Mutating a nanobody against the response regulator rcp1

Target, rcp1 from Planctomycetota (possibly one domain of it): MTEQNATVLIVEDDEVDVELVTRGLKKRSLPFGIHAMTDGSTALEFMRRKMPTDEQQRLIVLLDLNMPRMNGHEFLAELRRDESLRKTIVFVLTTSSLEADRSQAYDNNVAGYFVKSNMDGLLDMLGIYADHVEFPSLSSAG

Starting nanobody: QVQLQESGGGLVQPGGSLRLSCAASGTIIRLYPMGWYRQAPGKERELVASILLNGITLYAESVEGRFTISRDNVKNTLYLQMNSLKPEDTAMYYCRDLFEGSWGQGTQVTVSS

The two are predicted to dock like this:
Amino acid sequence: MTEQNATVLIVEDDEVDVELVTRGLKKRSLPFGIHAMTDGSTALEFMRRKMPTDEQQRLIVLLDLNMPRMNGHEFLAELRRDESLRKTIVFVLTTSSLEADRSQAYDNNVAGYFVKSNMDGLLDMLGIYADHVEFPSLSSAG
Amino acid sequence: QVQLQESGGGLVQPGGSLRLSCAASGTIIRLYPMGWYRQAPGKERELVASILLNGITLYAESVEGRFTISRDNVKNTLYLQMNSLKPEDTAMYYCRDLFEGSWGQGTQVTVSS
Repeated sequence: MTEQNATVLIVEDDEVDVELVTRGLKKRSLPFGIHAMTDGSTALEFMRRKMPTDEQQRLIVLLDLNMPRMNGHEFLAELRRDESLRKTIVFVLTTSSLEADRSQAYDNNVAGYFVKSNMDGLLDMLGIYADHVEFPSLSSAG
Repeated sequence: QVQLQESGGGLVQPGGSLRLSCAASGTIIRLYPMGWYRQAPGKERELVASILLNGITLYAESVEGRFTISRDNVKNTLYLQMNSLKPEDTAMYYCRDLFEGSWGQGTQVTVSS
């Protein structure tokens, strides 16, 4: 197992929110590599064709649900259908607190669902995640 | 709207054990990431344990191997089993809903000989 830092892929169309996540990770001194993509289809293309293989092996996706063209639910569904990507660890970070959105994300095996007004809870949890030698995978937890 | 009520704190000797409970209402803890934080005197709150939607648990290095987070989905209750307690574990312990950020009122754990 290499000692490479984990990579965070932010899938979020709002550059202010991308900056807030990025600042939050830096403020906590979390040593993630960071990529940001502005919509789901661009993010999928990046993951399939452009992301270095070593980064893909230690990848966490932070996903907003409310995006134009391919929204977060569509992105997540496509991700879970792709044999090479279906085990990707995804945390939802969104403005939506609707039960339907949470239920749909849960049905697609997200690791967590966080509202943007409580971003610090997500970032604290990622701090513990970064301390682990080996990342837990969705398949090992069920 | 979310209400979290911690219990189970107390005074214990070094090497002892305690089990903290967090009874939840206004949320379904199976559906959200949950965590235990602690705050020692003069220090900031720190997350010490979390449990994710699929049951994966994560621990701060300072407590790994000694503390165990779990939940009972029927009782809608989060637990923290604390073994091999040290004076450094003395703190107010808080349960937190990591989805919306709701906090409990805390329960004091004091480890002293």

The site on the target combines helical residues (R102, S103, Y106 and several from G121 to H132), strand residues (F91 and G112 to V115) and loop residues (V110, A111 and N118). Numbering is sequential along each chain, with no antibody scheme applied. Every structure and every effect on binding described here is computed, not measured. Mutations are always in the nanobody, and each candidate is compared with the current lead, initially the starting sequence, which the model cannot place on the target with confidence.

The first candidate, R30->K/Y59->R/F99->L/G101->A, alters all three binding loops, CDR1, CDR2 and CDR3, at residues with no dependable contacts. It ranks lower. Its placement is also uncertain, so contacts cannot explain the result.

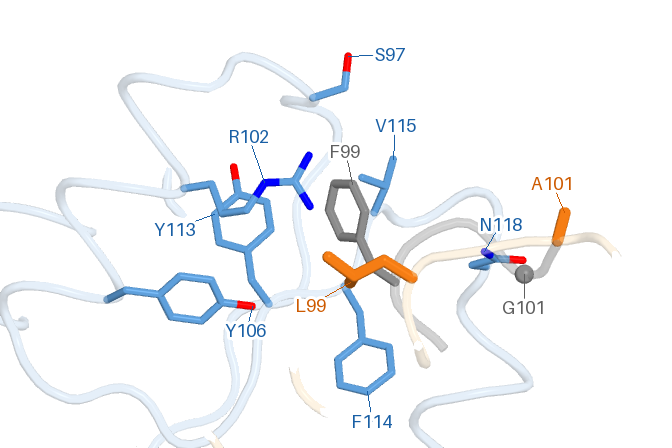
F99->L and G101->A near target R102, Y113 and V115, with old side chains in gray, new ones in orange and target residues in blue. Dashes in these pictures mark polar contacts in a single prediction; the text follows the consensus of the predictions, so the two can differ.

R96->K exchanges one positive side chain for another in CDR3, where the arginine has no established partner. The mutation is expected to hurt. Lysine offers fewer hydrogen-bond donors, but without a trustworthy complex there is no telling whether that matters.

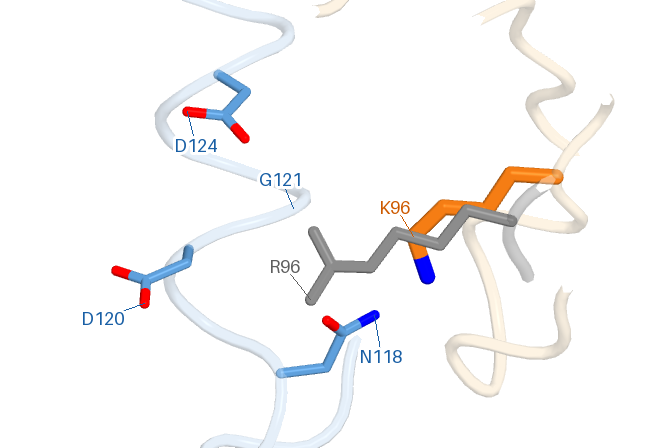
R96->K with target N118, D120 and D124.

S50->Y puts a large aromatic ring in place of a small CDR2 serine, whose contacts are likewise unknown. This candidate ranks worse, and the added surface brings no definite binding position.

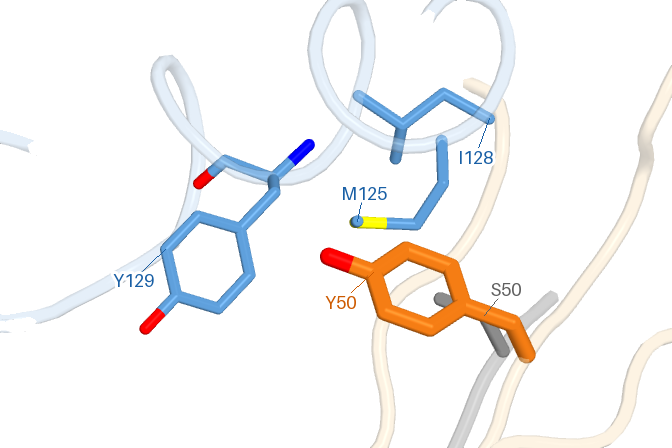
S50->Y with target M125, I128 and Y129.

S50->T/L53->Y/L58->R/D97->G changes three CDR2 residues and one in CDR3, none reliably located on the target. Predicted affinity is lower. The complex remains unresolved, and the four effects cannot be separated.

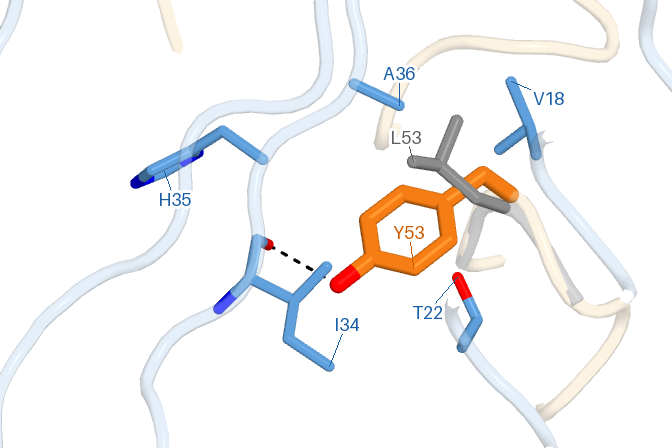
L53->Y near target V18, T22 and H35, with the old nanobody laid onto the new pose.

L52->T makes a hydrophobic CDR2 residue, also without known contacts, smaller and more polar. It is predicted to be harmful. With the docking still in doubt, the cause is unclear, and the starting sequence remains the current lead.

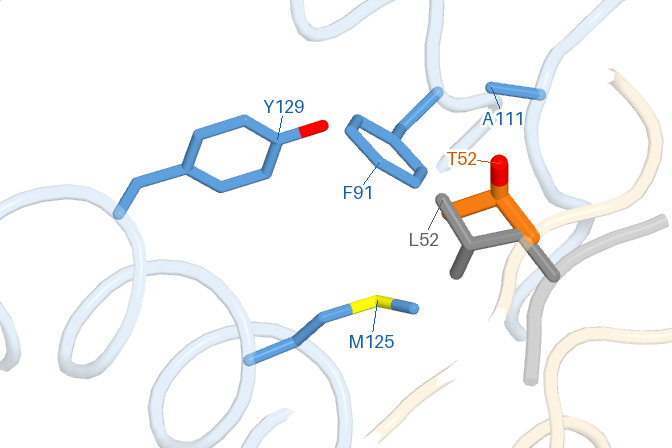
L52->T with target F91, A111, M125 and Y129.

P33->V replaces a CDR1 proline that has no assigned partner. The candidate ranks far higher and becomes the current lead. The nanobody now docks in a defined way, with V33 against target F114. Valine has a branched hydrophobic side chain and frees the backbone from proline's ring, and either property may help the loop settle onto the target's strand.

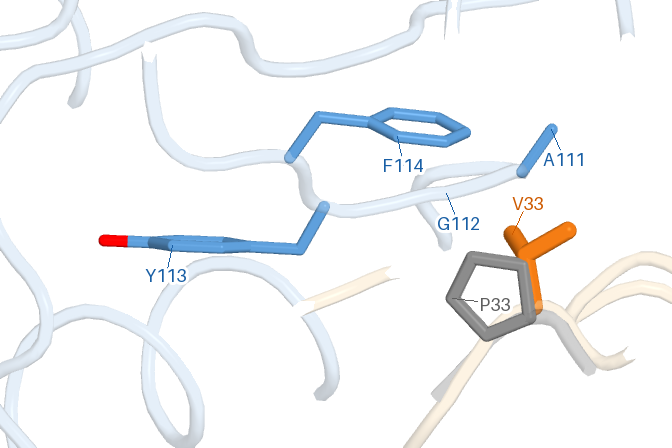
P33->V with target G112, Y113 and F114.

Next comes L52->F/N54->S/Y59->F/F99->V. In CDR2, L52 sits against target F91, A111, M125 and Y129, N54 touches A111, and Y59 grazes I128 and H132. In CDR3, F99 lies against target S97, R102, Y113 and V115. Predicted affinity is much lower. F52 retains only M125, S54 has no stable partner, and the nanobody's L53 loses its packing on A111 and G112 and its backbone hydrogen bond with A111. Backbone bonds from F59 to target H132 and from V99 to N118 apparently do not compensate. CDR2 seems to have been unseated, though no single mutation can be blamed.

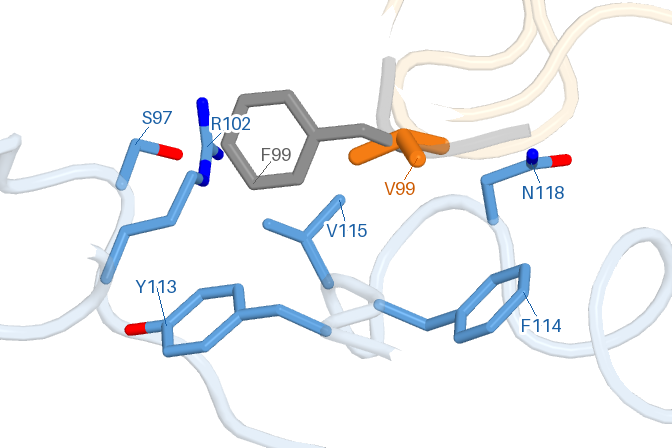
F99->V with target S97, R102, Y113, V115 and N118.

Y32->S shrinks a CDR1 tyrosine that only brushes target R102. It is expected to help and is carried forward. S32 hydrogen-bonds to R102, as does the backbone of the nanobody's L31, while its R30 and L53 gain contact with target Y106. The short side chain probably lets the loop approach the helix while presenting a hydroxyl to the arginine.

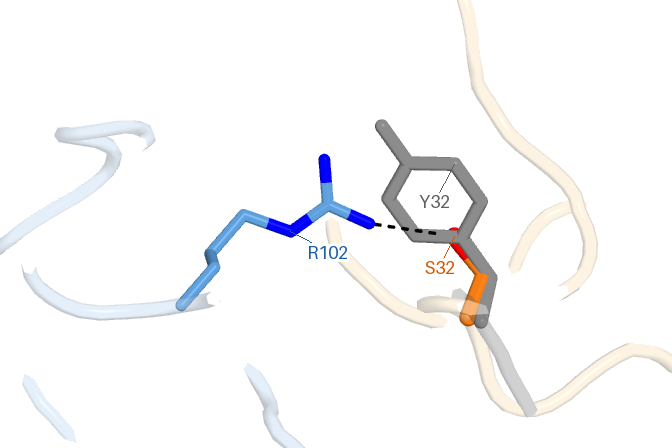
Y32->S with target R102.

F99->M replaces the CDR3 ring that rests on target S97, R102, Y113 and V115, at a position paired with V115 through the backbone. The mutation is predicted to be harmless, with no gain, and F99 stays. M99 contacts R102, Y113 and F114 and makes a backbone hydrogen bond to N118, while neighboring L98 loses target F114. Gains and losses appear to cancel, suggesting that a ring is not essential here.

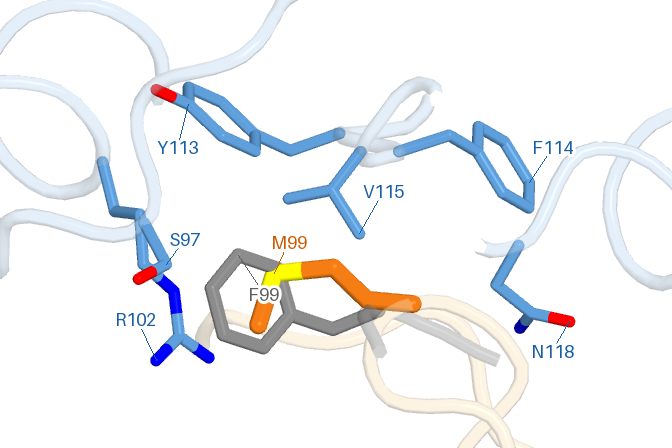
F99->M with target R102, Y113, F114 and N118.

N54->Y enlarges the CDR2 residue touching target A111. The ranking is essentially unchanged, and N54 is retained. Y54 reaches target N109 instead, and the nanobody's L58 picks up H132 as its L52 loses A111. The ring seems to trade contacts without improving the fit.

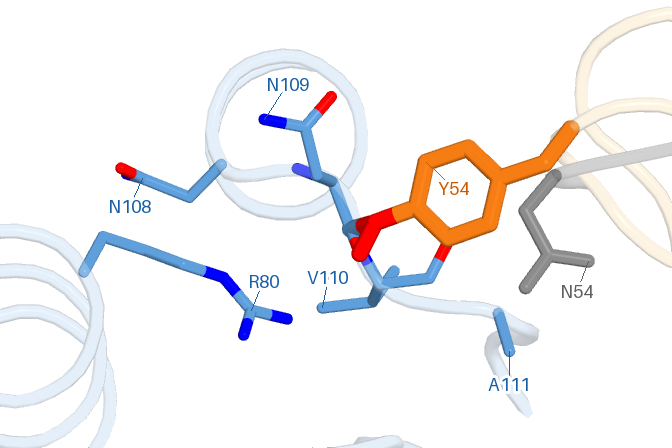
N54->Y with target N109, V110 and A111.

V33->P restores proline where valine lies against target G112 and F114, this time with S32 beside it. The candidate ranks worse, so valine stays. P33 contacts Y113 and F114, and the nanobody's L58 gains target H132 while its L98 loses G121. Since proline can still reach F114, valine's advantage may lie in how it seats the loop rather than in that contact alone.

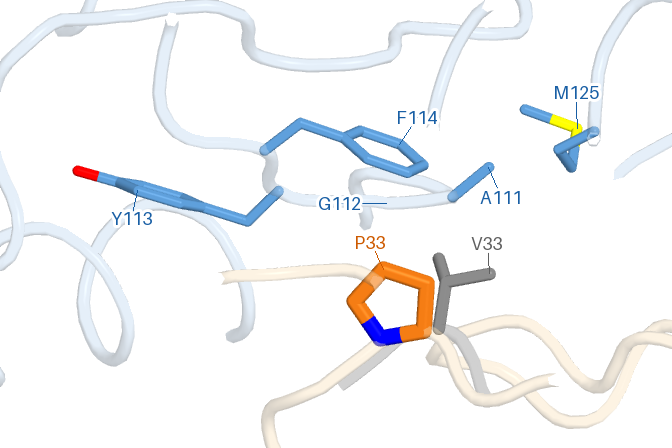
V33->P with target G112, Y113 and F114.

L31->M/L53->I/R96->H/F99->T spans all three loops. L31 touches target Y106 and bonds to R102 through its backbone, and L53 contacts Y106, A111 and G112, pairing with the A111 backbone. R96 hydrogen-bonds to target N118 and forms salt bridges with D120 and D124, while F99 has its four packing partners and its backbone bond with V115.

Predicted affinity is higher, and all four mutations enter the current lead. M31 adds packing on R102 and S103, and I53 adds Y113. H96 keeps the N118 bond but gives up both salt bridges. T99 keeps the V115 pairing, rests on Y113 and hydrogen-bonds to its backbone, and neighboring E100 gains packing and a salt bridge with target R102. The smaller threonine may make room for that charge pair, but the credit belongs to the set.

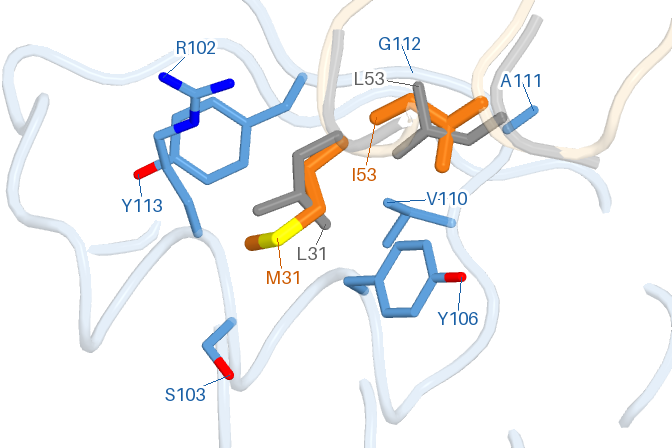
L53->I and L31->M with target R102, S103, Y106, A111 and Y113.

L98->M alters a CDR3 leucine that contacts target F114 and G121 and bonds to N118 through its backbone. The candidate ranks about level, and leucine is kept. M98 preserves the bond and G121 but exchanges F114 for M125, while the nanobody's L52 loses A111. Either hydrophobic side chain seems adequate for this patch.

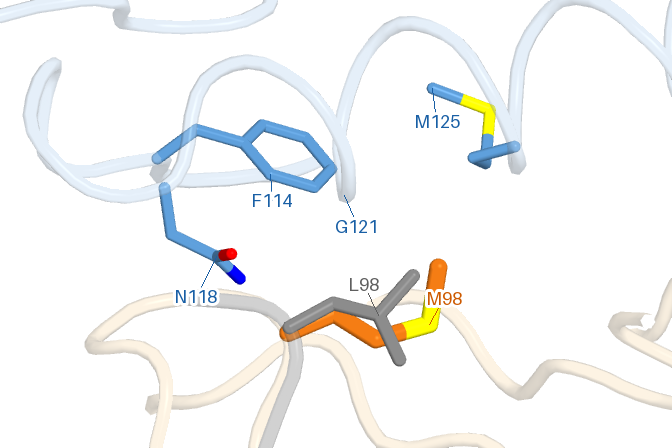
L98->M with target F114, N118, G121 and M125.

In S32->E/D97->L/L98->N/E100->Y, the outgoing S32 and E100 both engage target R102, D97 grazes N118, and L98 covers F114 and G121. The set is predicted to be very harmful. E32 forms a salt bridge with R102, but Y100 reduces the existing one to a hydrogen bond while touching target S97. L97 finds no lasting partner, and N98 keeps F114 and its N118 bond but loses G121. The nanobody's M31 also loses its backbone bond to R102, and its I53 loses Y113. Crowding near the arginine and a polar amide on a hydrophobic patch are both plausible causes.

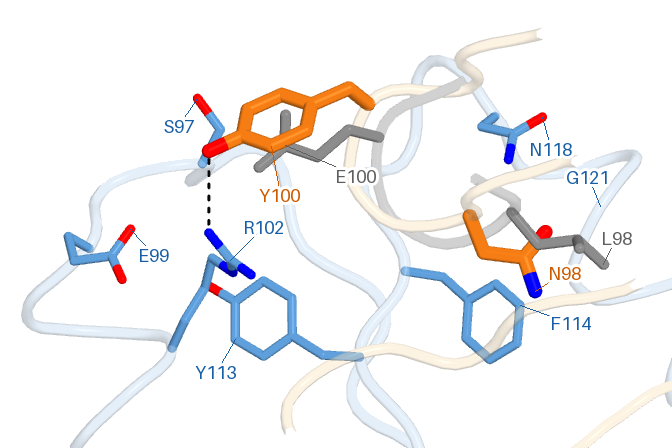
L98->N and E100->Y with target S97, R102, F114 and G121.

T27->I/I28->L/R30->M/I53->V changes two CDR1 residues that skim target R102, an arginine resting on Y106, and the CDR2 isoleucine that contacts Y106 and A111 to Y113. Predicted affinity hardly moves, and the current lead stands. The three new CDR1 residues make no persistent contacts, and V53 keeps only Y106. The nanobody's M31, V33 and L52 also lose target Y106, G112 and F91, respectively. The contacts do not explain why so many losses cost so little.

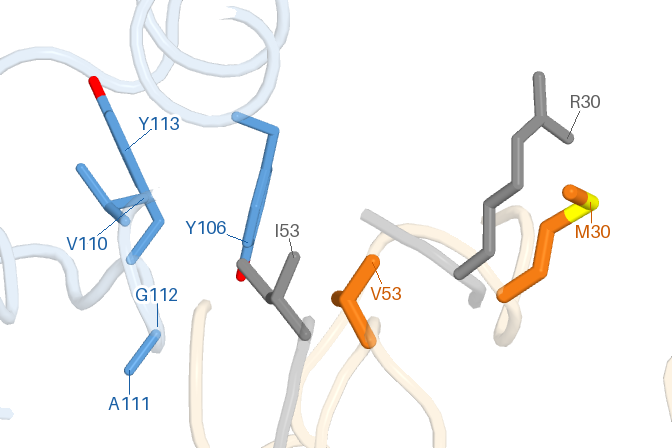
I53->V and R30->M with target Y106, A111, G112 and Y113.

N54->S/D97->H/T99->M/E100->V replaces the residues touching target A111 and grazing N118, the threonine bonded to the Y113 and V115 backbones, and the glutamate paired with R102. The candidate ranks far worse, and the model can no longer dock it convincingly. Methionine lacks threonine's hydroxyl and valine cannot form a salt bridge, which may weaken the hold of CDR3. Methionine was tolerated at 99 in an earlier background, however, so the loss cannot be pinned on it alone.

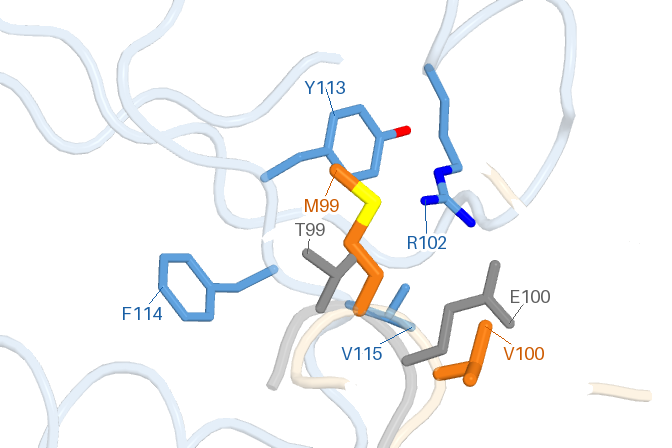
T99->M and E100->V near target R102, Y113 and V115, with the candidate laid onto the earlier design's pose.

The best design overall carries L31->M/Y32->S/P33->V/L53->I/R96->H/F99->T. It ranks far higher than the start and has a confidently predicted interface.

Final nanobody: QVQLQESGGGLVQPGGSLRLSCAASGTIIRMSVMGWYRQAPGKERELVASILINGITLYAESVEGRFTISRDNVKNTLYLQMNSLKPEDTAMYYCHDLTEGSWGQGTQVTVSS

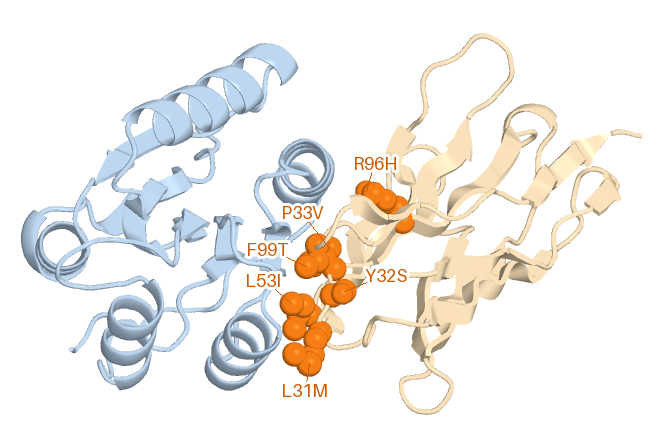
The whole final complex, with the target in pale blue, the nanobody in pale orange and side chains that differ from the start as orange spheres.

The predictions favor a binder that lies along the target's strand from G112 to V115 and reaches the helices on both sides. The clearest preferences, each tested alone, are valine over proline at binder position 33, against F114, and small, polar serine over tyrosine at 32, facing R102. M31 and acidic E100 also surround that arginine. Binder residues 53 and 99 pair with the backbone of target A111 and V115, with isoleucine and threonine in the best combination, although both positions tolerate alternatives.

Hydrophobic side chains suit the rest of the core: binder L52 and L58 against target M125 and Y129, and leucine or methionine at 98 over G121. Hydrogen bonds complete the interface, from binder H96 to target N118, framework Y37 to D124, and Y59 and framework E64 to H132. Salt bridges from position 96 appear dispensable, and a ring at 54 brings no predicted gain. Beyond proline at 33 and tyrosine at 32, the predictions argue against combinations that pull CDR2 away from A111 or remove the pairing of E100 with R102, though that evidence comes only from grouped mutations.